The target is an SH3 domain-containing protein from Pseudomonadota.

Target sequence: MKTISKLSIPLLIAMSGVVLAEADGPDYYRVHGVAENDVLNMRSEGHWRAGKVGEIPPGADCVRNLGCQGGLTMDEYMNLSKREQAAIQKKRPRWCLVEYQGTRGWVSGRYLAEGSCNR

Starting nanobody, numbered sequentially along the chain: QWQLVESGGGLVQAGGSLRLSCTASGFTLSRYAMAWYRQTAGNEREWVAFIRISGNAYYAKSVKGRFTISRDNAKNTVYLQMNSLKPEDTAVYYCATVINPFFPDDADHWGQGTPVTVSS

Structure prediction before any mutation:
Amino acid sequence: MKTISKLSIPLLIAMSGVVLAEADGPDYYRVHGVAENDVLNMRSEGHWRAGKVGEIPPGADCVRNLGCQGGLTMDEYMNLSKREQAAIQKKRPRWCLVEYQGTRGWVSGRYLAEGSCNR
Amino acid sequence: QWQLVESGGGLVQAGGSLRLSCTASGFTLSRYAMAWYRQTAGNEREWVAFIRISGNAYYAKSVKGRFTISRDNAKNTVYLQMNSLKPEDTAVYYCATVINPFFPDDADHWGQGTPVTVSS
């Protein structure tokens, strides 16, 4: 018997965003690893299928950190092997809520480097 | 062009202290988060300490309370103060730039390493 309960449980729980947010990131990011002729997409939710709500140019700074979900914790970064880290990043990809020039959206943490904002 | 040069390593007795320096040339160190790693023969490099651009510092469990990472941006240098040294701290110590600690990038810049030996 293939029931709808199988589909409704794991997907919804994984998307809850309960896990954490914050604190282990810088106040600001800089965009890194995005080609000069491309952009970092900002999305309505923290996954690659979510709708686009904005763009951040390659190399941009002043990308305000509003909290992340998924990815490595600082303890995992500090204390696990690179292979263990890669496995976690595959299971729990890092997505960060950011604000850039007045627009808020989720971006993949893969393209966020430590940054700053001078105004 | 871009270089990181570690110094300050050497032989020290257990319980002693050393201060490692890592000086950047060809780029501005204050624009990067920085880390110290160490490696013993036959093992992978292990993470030791990390300092953000903001100056906030983080440490591996094995060194917390004994080691202190700091930076002097005017001298383009990052330091590792190592106190209460143990024989287990014997390793080659490397400094490196850190672009994204949550997604390590092989394009990070590394120093040549400075050996530290802690004798009992």

Nothing was measured in an assay, and every structure and effect on binding here is a model's prediction.

In the Ile53Arg and Phe102Trp variant, predicted recognition of the target was about the same. Arg53 hydrogen-bonded to the backbone of target Gly115, which isoleucine had only rested against. Trp102 reached target Glu22 and bonded to the Leu72 backbone but left Met74, while binder Ile99 lost its backbone bond to target Glu114. Gains and losses may have cancelled, and the starting sequence was kept.

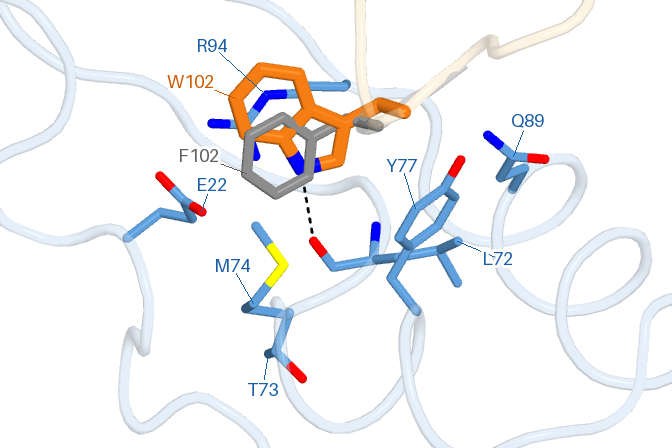
Phe102Trp near target Glu22, Leu72, Met74 and Arg94, with the old side chain gray, the new one orange and target residues blue. In every panel, a dashed line is a polar contact in that particular model; the description keeps to bonds found in a majority of the models.

Owing to Asp105Gly, the modelled complex strengthened. Aspartate had hydrogen-bonded to target His32, whereas glycine made no lasting contact, so the contacts don't explain the gain. Perhaps CDR3 benefited from more backbone freedom or less charge. This became the best design so far.

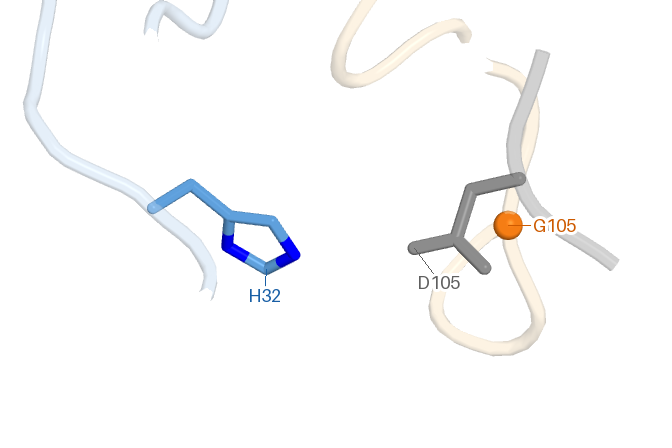
Asp105Gly beside target His32.

With Tyr58Trp and Val98His added to that design, computed binding was much weaker. Tyrosine had touched target Ala23 and bonded to its backbone, but tryptophan kept only the contact with target Met74. Binder position 98 just grazed target Glu114 either way. The nanobody shifted, and neither mutation could be blamed alone.

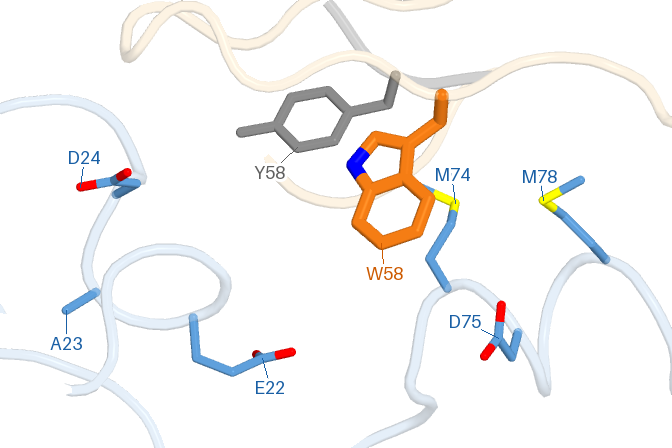
Tyr58Trp with target Ala23, Asp24, Met74 and Met78.

Following Ile99Asn and Pro101Ile, predicted binding was sharply reduced. Ile99 had lain against target His32 and paired backbones with Glu114, while Pro101 had sat against target Tyr77 and Glu114. The variant could not be placed reliably, so its contacts are unknown. Losing both a hydrophobic side chain and proline's rigidity may have unsettled CDR3.

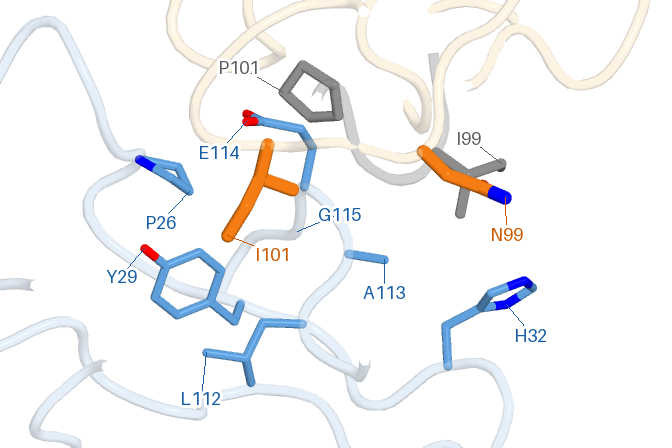
Ile99Asn and Pro101Ile laid onto the earlier design's pose, near target His32, Leu112 and Glu114.

Ile53Gln with Ala107Phe greatly weakened predicted affinity. Gln53 hydrogen-bonded to the backbone of target Gly115, and Phe107 leaned on target His32, which alanine had hardly reached. Those look like gains, but binder Arg52 lost contact with target Pro26, as did binder Pro101 with target Glu114, so accommodating the new residues may have disturbed the fit elsewhere.

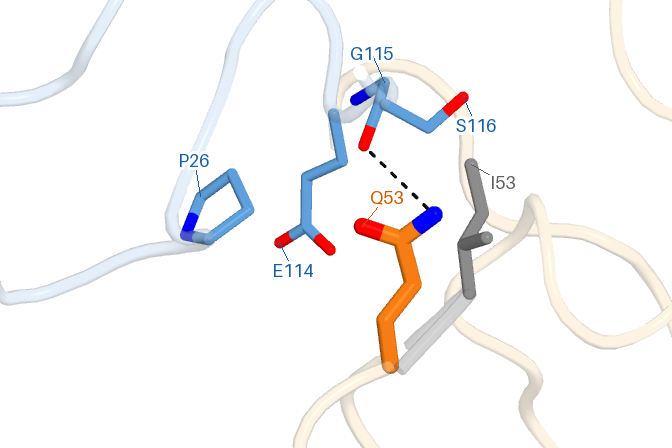
Ile53Gln with target Pro26, Glu114, Gly115 and Ser116.

In the Ile53Ser and Tyr58Phe variant, modelled recognition was essentially intact. Ser53 left target Gly115 to touch Pro26 and bond to the Gly25 backbone. Phe58, lacking the hydroxyl, lost target Ala23 but held Met74. In the shifted pose, binder Arg52 formed a salt bridge and binder Ser54 a hydrogen bond with target Asp24, possibly compensating. Neither mutation was carried forward.

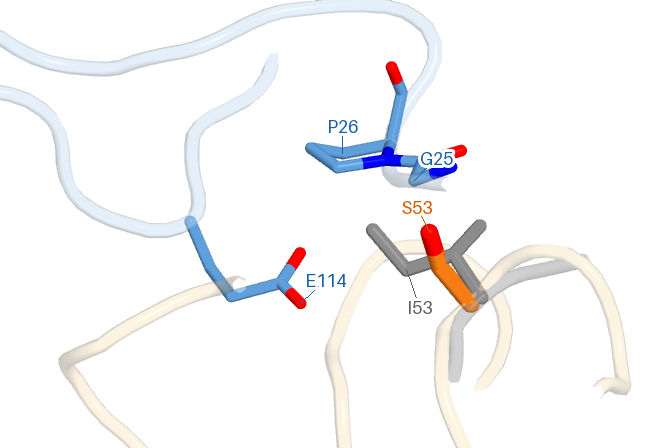
Ile53Ser near target Gly25, Pro26 and Glu114, with the old binder laid onto the new pose.

Owing to Arg52Asp, the predicted complex weakened severely. Arginine had formed a salt bridge with target Glu114, bonded to the backbone of target Ala23 and Asp24, and lain along Gly25 and Pro26. The short aspartate gave up these interactions and put a negative charge beside Glu114, probably repelling it. The pose moved, and binder Asn100 lost its bonds to the target backbone too.

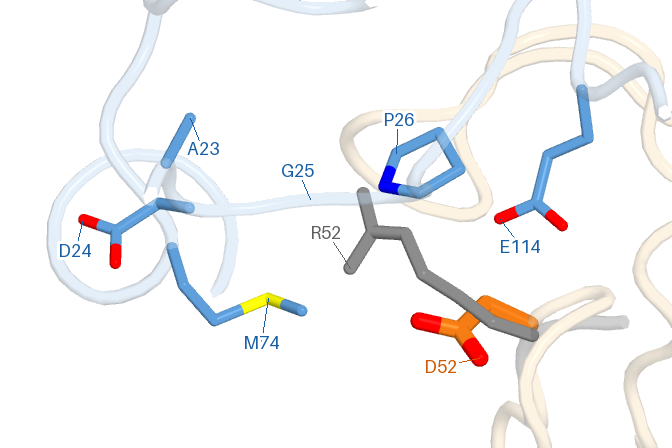
Arg52Asp with target Ala23, Asp24, Gly25, Pro26 and Glu114.

For Ala107Leu, the computation gave much weaker binding. Leucine, like alanine, only brushed target His32, so the local contacts explain little. Farther away, binder Asn100 lost its bond to the target Arg110 backbone and binder Pro101 came off target Glu114. Extra bulk at this end of CDR3 may have altered the loop's shape.

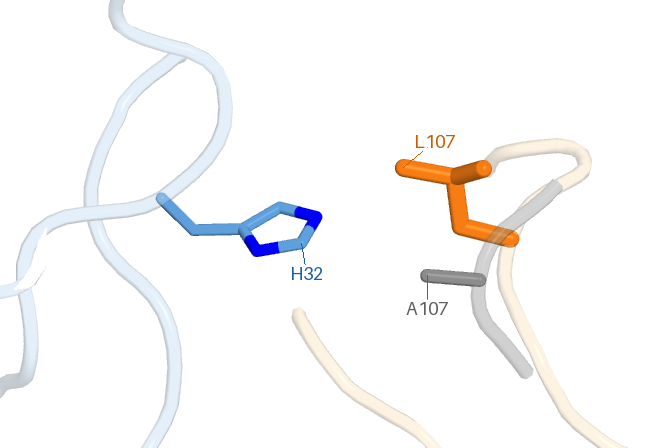
Ala107Leu beside target His32.

Following Asn56Arg and Asn100Ser, modelled binding was reduced. Binder position 56 had no persistent contact before or after. Asn100 had bonded to the backbone of target Gly109, Arg110 and Leu112, and the shorter serine held none of them. The pose shifted, taking binder Trp47 off target Tyr77 and Met78. Losing the amide is the likelier cause, though it was not tested alone.

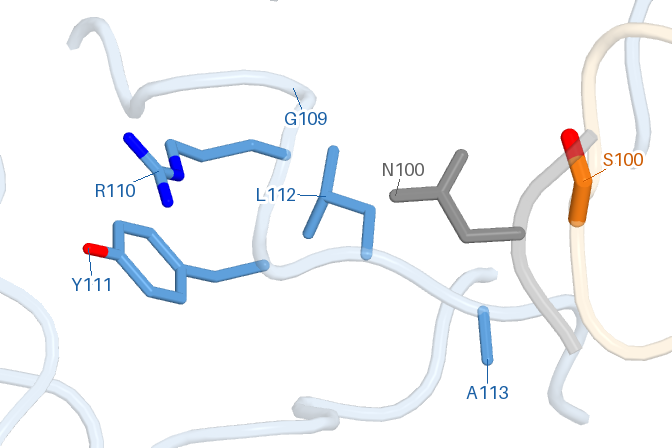
Asn100Ser with target Gly109, Arg110 and Leu112.

Arg52Gly drastically weakened predicted affinity, and the model found no trustworthy placement for the nanobody. Glycine has no side chain to pair with target Glu114 or reach the backbone around target Asp24. Since it introduces no negative charge, the result suggests that losing arginine was damaging even without repulsion.

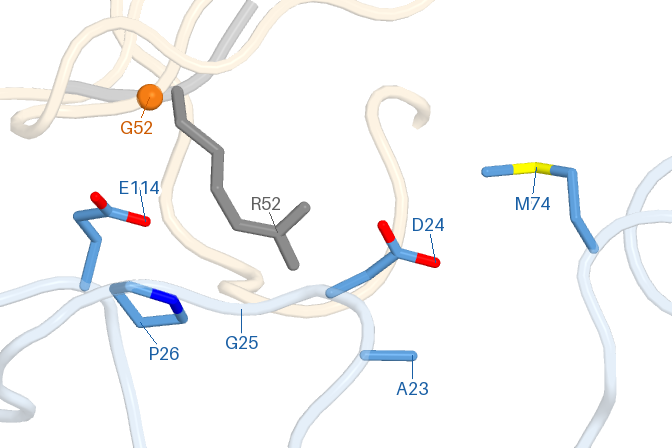
Arg52Gly with target Ala23, Asp24, Pro26 and Glu114.

In the Arg52Thr and Tyr58Leu variant, predicted recognition was far poorer. Again the pose was too uncertain to read. Both original side chains had bonded to the backbone of target Ala23; threonine lacks arginine's reach and charge, and leucine lacks tyrosine's hydroxyl. The earlier single mutations suggest that losing Arg52 could have been enough.

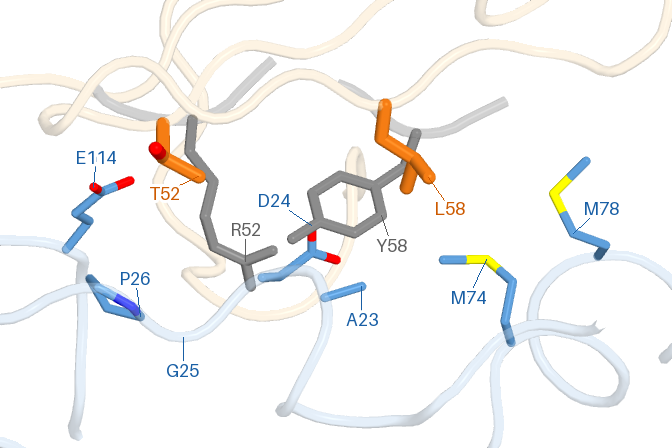
Arg52Thr and Tyr58Leu with target Ala23, Asp24, Met74 and Glu114.

Owing to Ala107Ile, the modelled complex weakened. Isoleucine did not keep even alanine's faint contact with target His32. The nanobody shifted, separating binder Trp47 from target Tyr77 and breaking the bond from binder Asn100 to target Gly109. As with leucine, a larger residue here seemed to act indirectly.

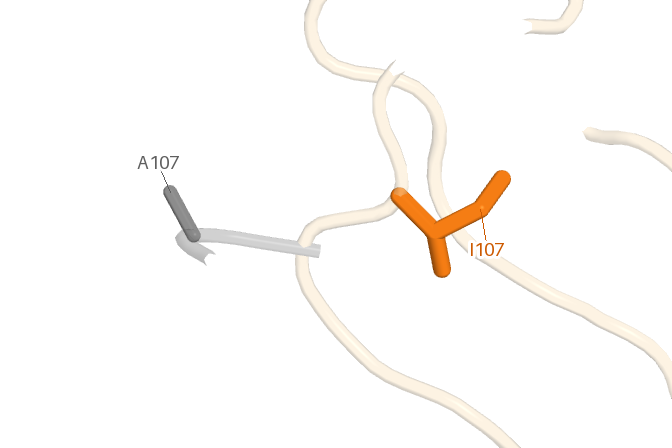
Ala107Ile, with the old binder laid onto the new pose and no target residue near enough to draw.

Computed binding for Pro101Ala was weaker. Proline had nestled against target Tyr77 and hydrogen-bonded to it through the binder backbone. Alanine instead settled by target Tyr29, Leu112 and Ala113 in a shifted pose, and binder Ile99 lost its backbone pairing with target Glu114. The proline ring probably helped hold the loop in register.

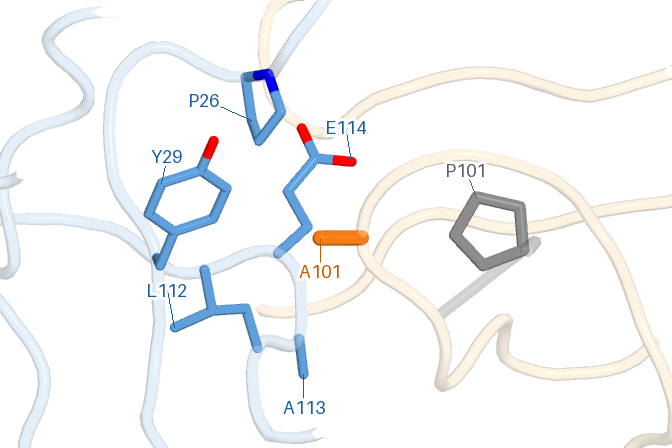
Pro101Ala near target Tyr29, Leu112 and Ala113, with the old binder laid onto the new pose.

Following Phe50Tyr and Ile53Leu, predicted binding was reduced. Tyr50 kept phenylalanine's contact with target Met74 but not with Glu114, and Leu53 moved from target Gly115 to Gly25. Binder Ala33 also came away from target Glu114. These conservative changes may have loosened the fit around that glutamate, but their shares cannot be separated.

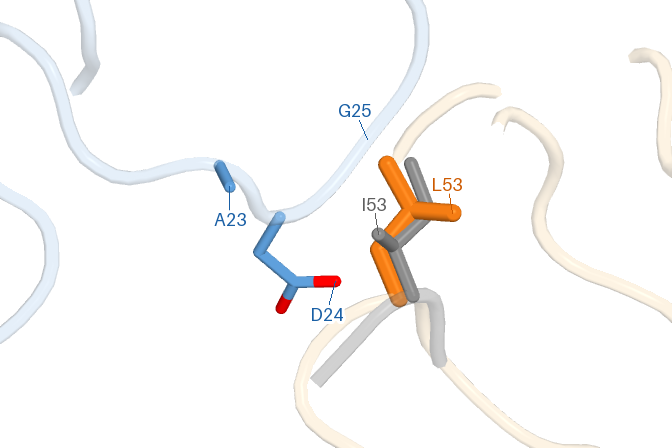
Ile53Leu near target Ala23, Asp24 and Gly25, with the old binder laid onto the new pose.

Arg52Leu with Ile99Arg weakened expected affinity by a wide margin. Leu52 merely touched target Asp24, with no way to replace arginine's salt bridge or hydrogen bonds. Arg99 preserved the backbone pairing with target Glu114 but lost isoleucine's contact with target His32, and the pose moved. The result again fit a need for arginine at binder position 52.

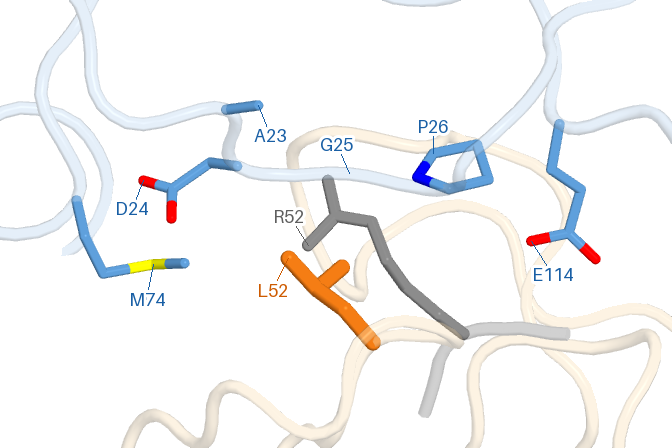
Arg52Leu with target Asp24, Gly25, Pro26 and Glu114.

In the Arg52Lys and Ile99Asp variant, computed recognition was far poorer. Lys52 formed a salt bridge with target Asp24 rather than Glu114, and Asp99 left target His32 and paired with Arg30. The new ion pairs came with a shifted pose and did not rescue it. Positive charge alone may not replace arginine's broad hydrogen-bonding group, although Ile99Asp clouds that inference. The best design so far still carried only Asp105Gly.

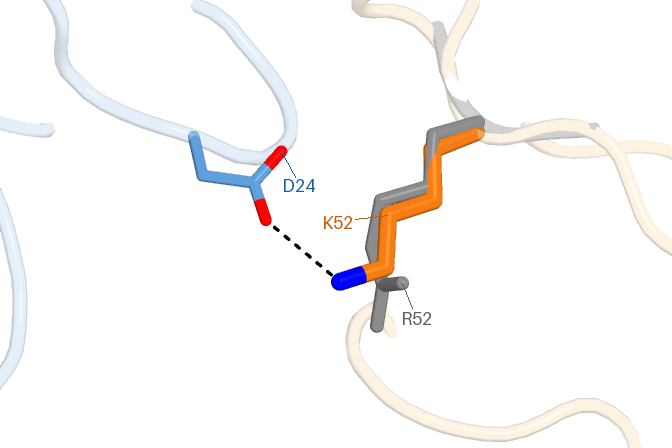
Arg52Lys beside target Asp24, with the old binder laid onto the new pose.

Owing to Phe102His and Phe103Tyr together, the predicted complex strengthened. His102 stayed against target Met74 and Arg94, gave up a backbone bond to target Gln89, and bonded to the target Leu72 backbone through both its side chain and its own backbone. Tyr103 kept phenylalanine's contacts with target Gln89, Arg94, Gly109 and Arg110, and binder Pro104 now reached target Leu72. A polar ring plausibly suited the exposed backbone, though neither mutation was isolated. Binder Arg31 came close to the like-charged target Arg30, yet this became the best design so far.

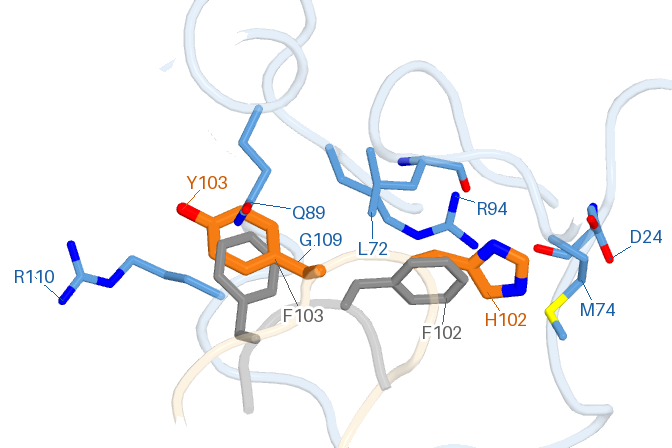
Phe102His and Phe103Tyr with target Leu72, Met74, Gln89, Arg94 and Arg110.

With Val98Ile and Tyr103Trp added on top, computed binding was tighter. Ile98 rested against target Tyr77, which the shorter valine had only skimmed, although binder Trp47 lost its contact with that ring. Trp103 kept the same target neighbours, perhaps offering the arginines a broader aromatic face. Binder Phe50 gained target Met78, and binder Pro104 and Gly105 engaged target Gln85. The credit belongs to the pair, and both were kept.

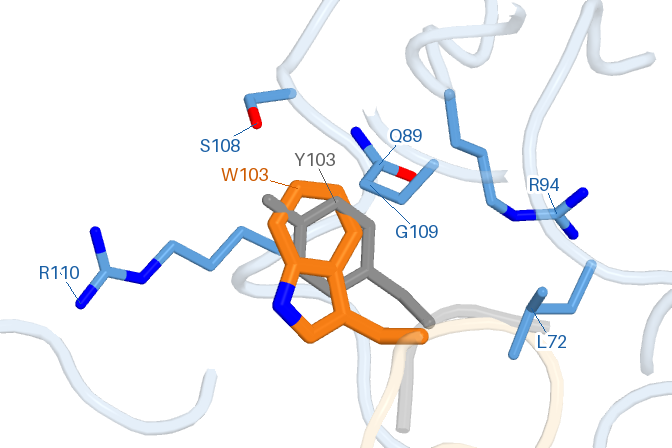
Tyr103Trp with target Gln89, Arg94, Gly109 and Arg110.

That design was the best overall, differing from the start by Val98Ile, Phe102His, Phe103Trp and Asp105Gly. It was predicted to bind far better than the starting nanobody, with a confidently modelled interface.

Final sequence: QWQLVESGGGLVQAGGSLRLSCTASGFTLSRYAMAWYRQTAGNEREWVAFIRISGNAYYAKSVKGRFTISRDNAKNTVYLQMNSLKPEDTAVYYCATIINPHWPGDADHWGQGTPVTVSS

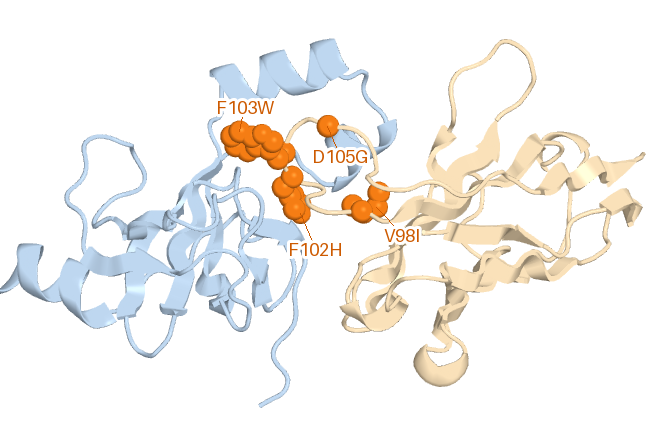
The whole final complex, with the target pale blue, the binder pale orange and the side chains that differ from the start as orange spheres.

Against this target, the predictions favor arginine at binder position 52, where it can pair with target Glu114 while lying along Gly25 and Pro26. Every design that replaced it fared far worse. They also favor keeping the binder's Ile99, Asn100 and Pro101: a hydrophobic residue against target His32, an amide for the backbone of target Gly109 and Leu112, and a rigid ring against target Tyr77. Of these, only the proline was tested alone. Binder Phe50 and Tyr58 supply aromatic cover for target Met74, and phenylalanine at 58 was tolerated alongside Ile53Ser.

The predicted gains all came from CDR3. The favored combination has isoleucine at 98 to reach target Tyr77, histidine at 102 to bond to the target Leu72 backbone, a large aromatic at 103 against target Arg94 and Arg110, and glycine at 105. The predictions argue against an acidic residue at binder position 52, against bulky hydrophobic replacements for binder Ala107, and against trusting a new contact or salt bridge when it comes at the expense of the established ones.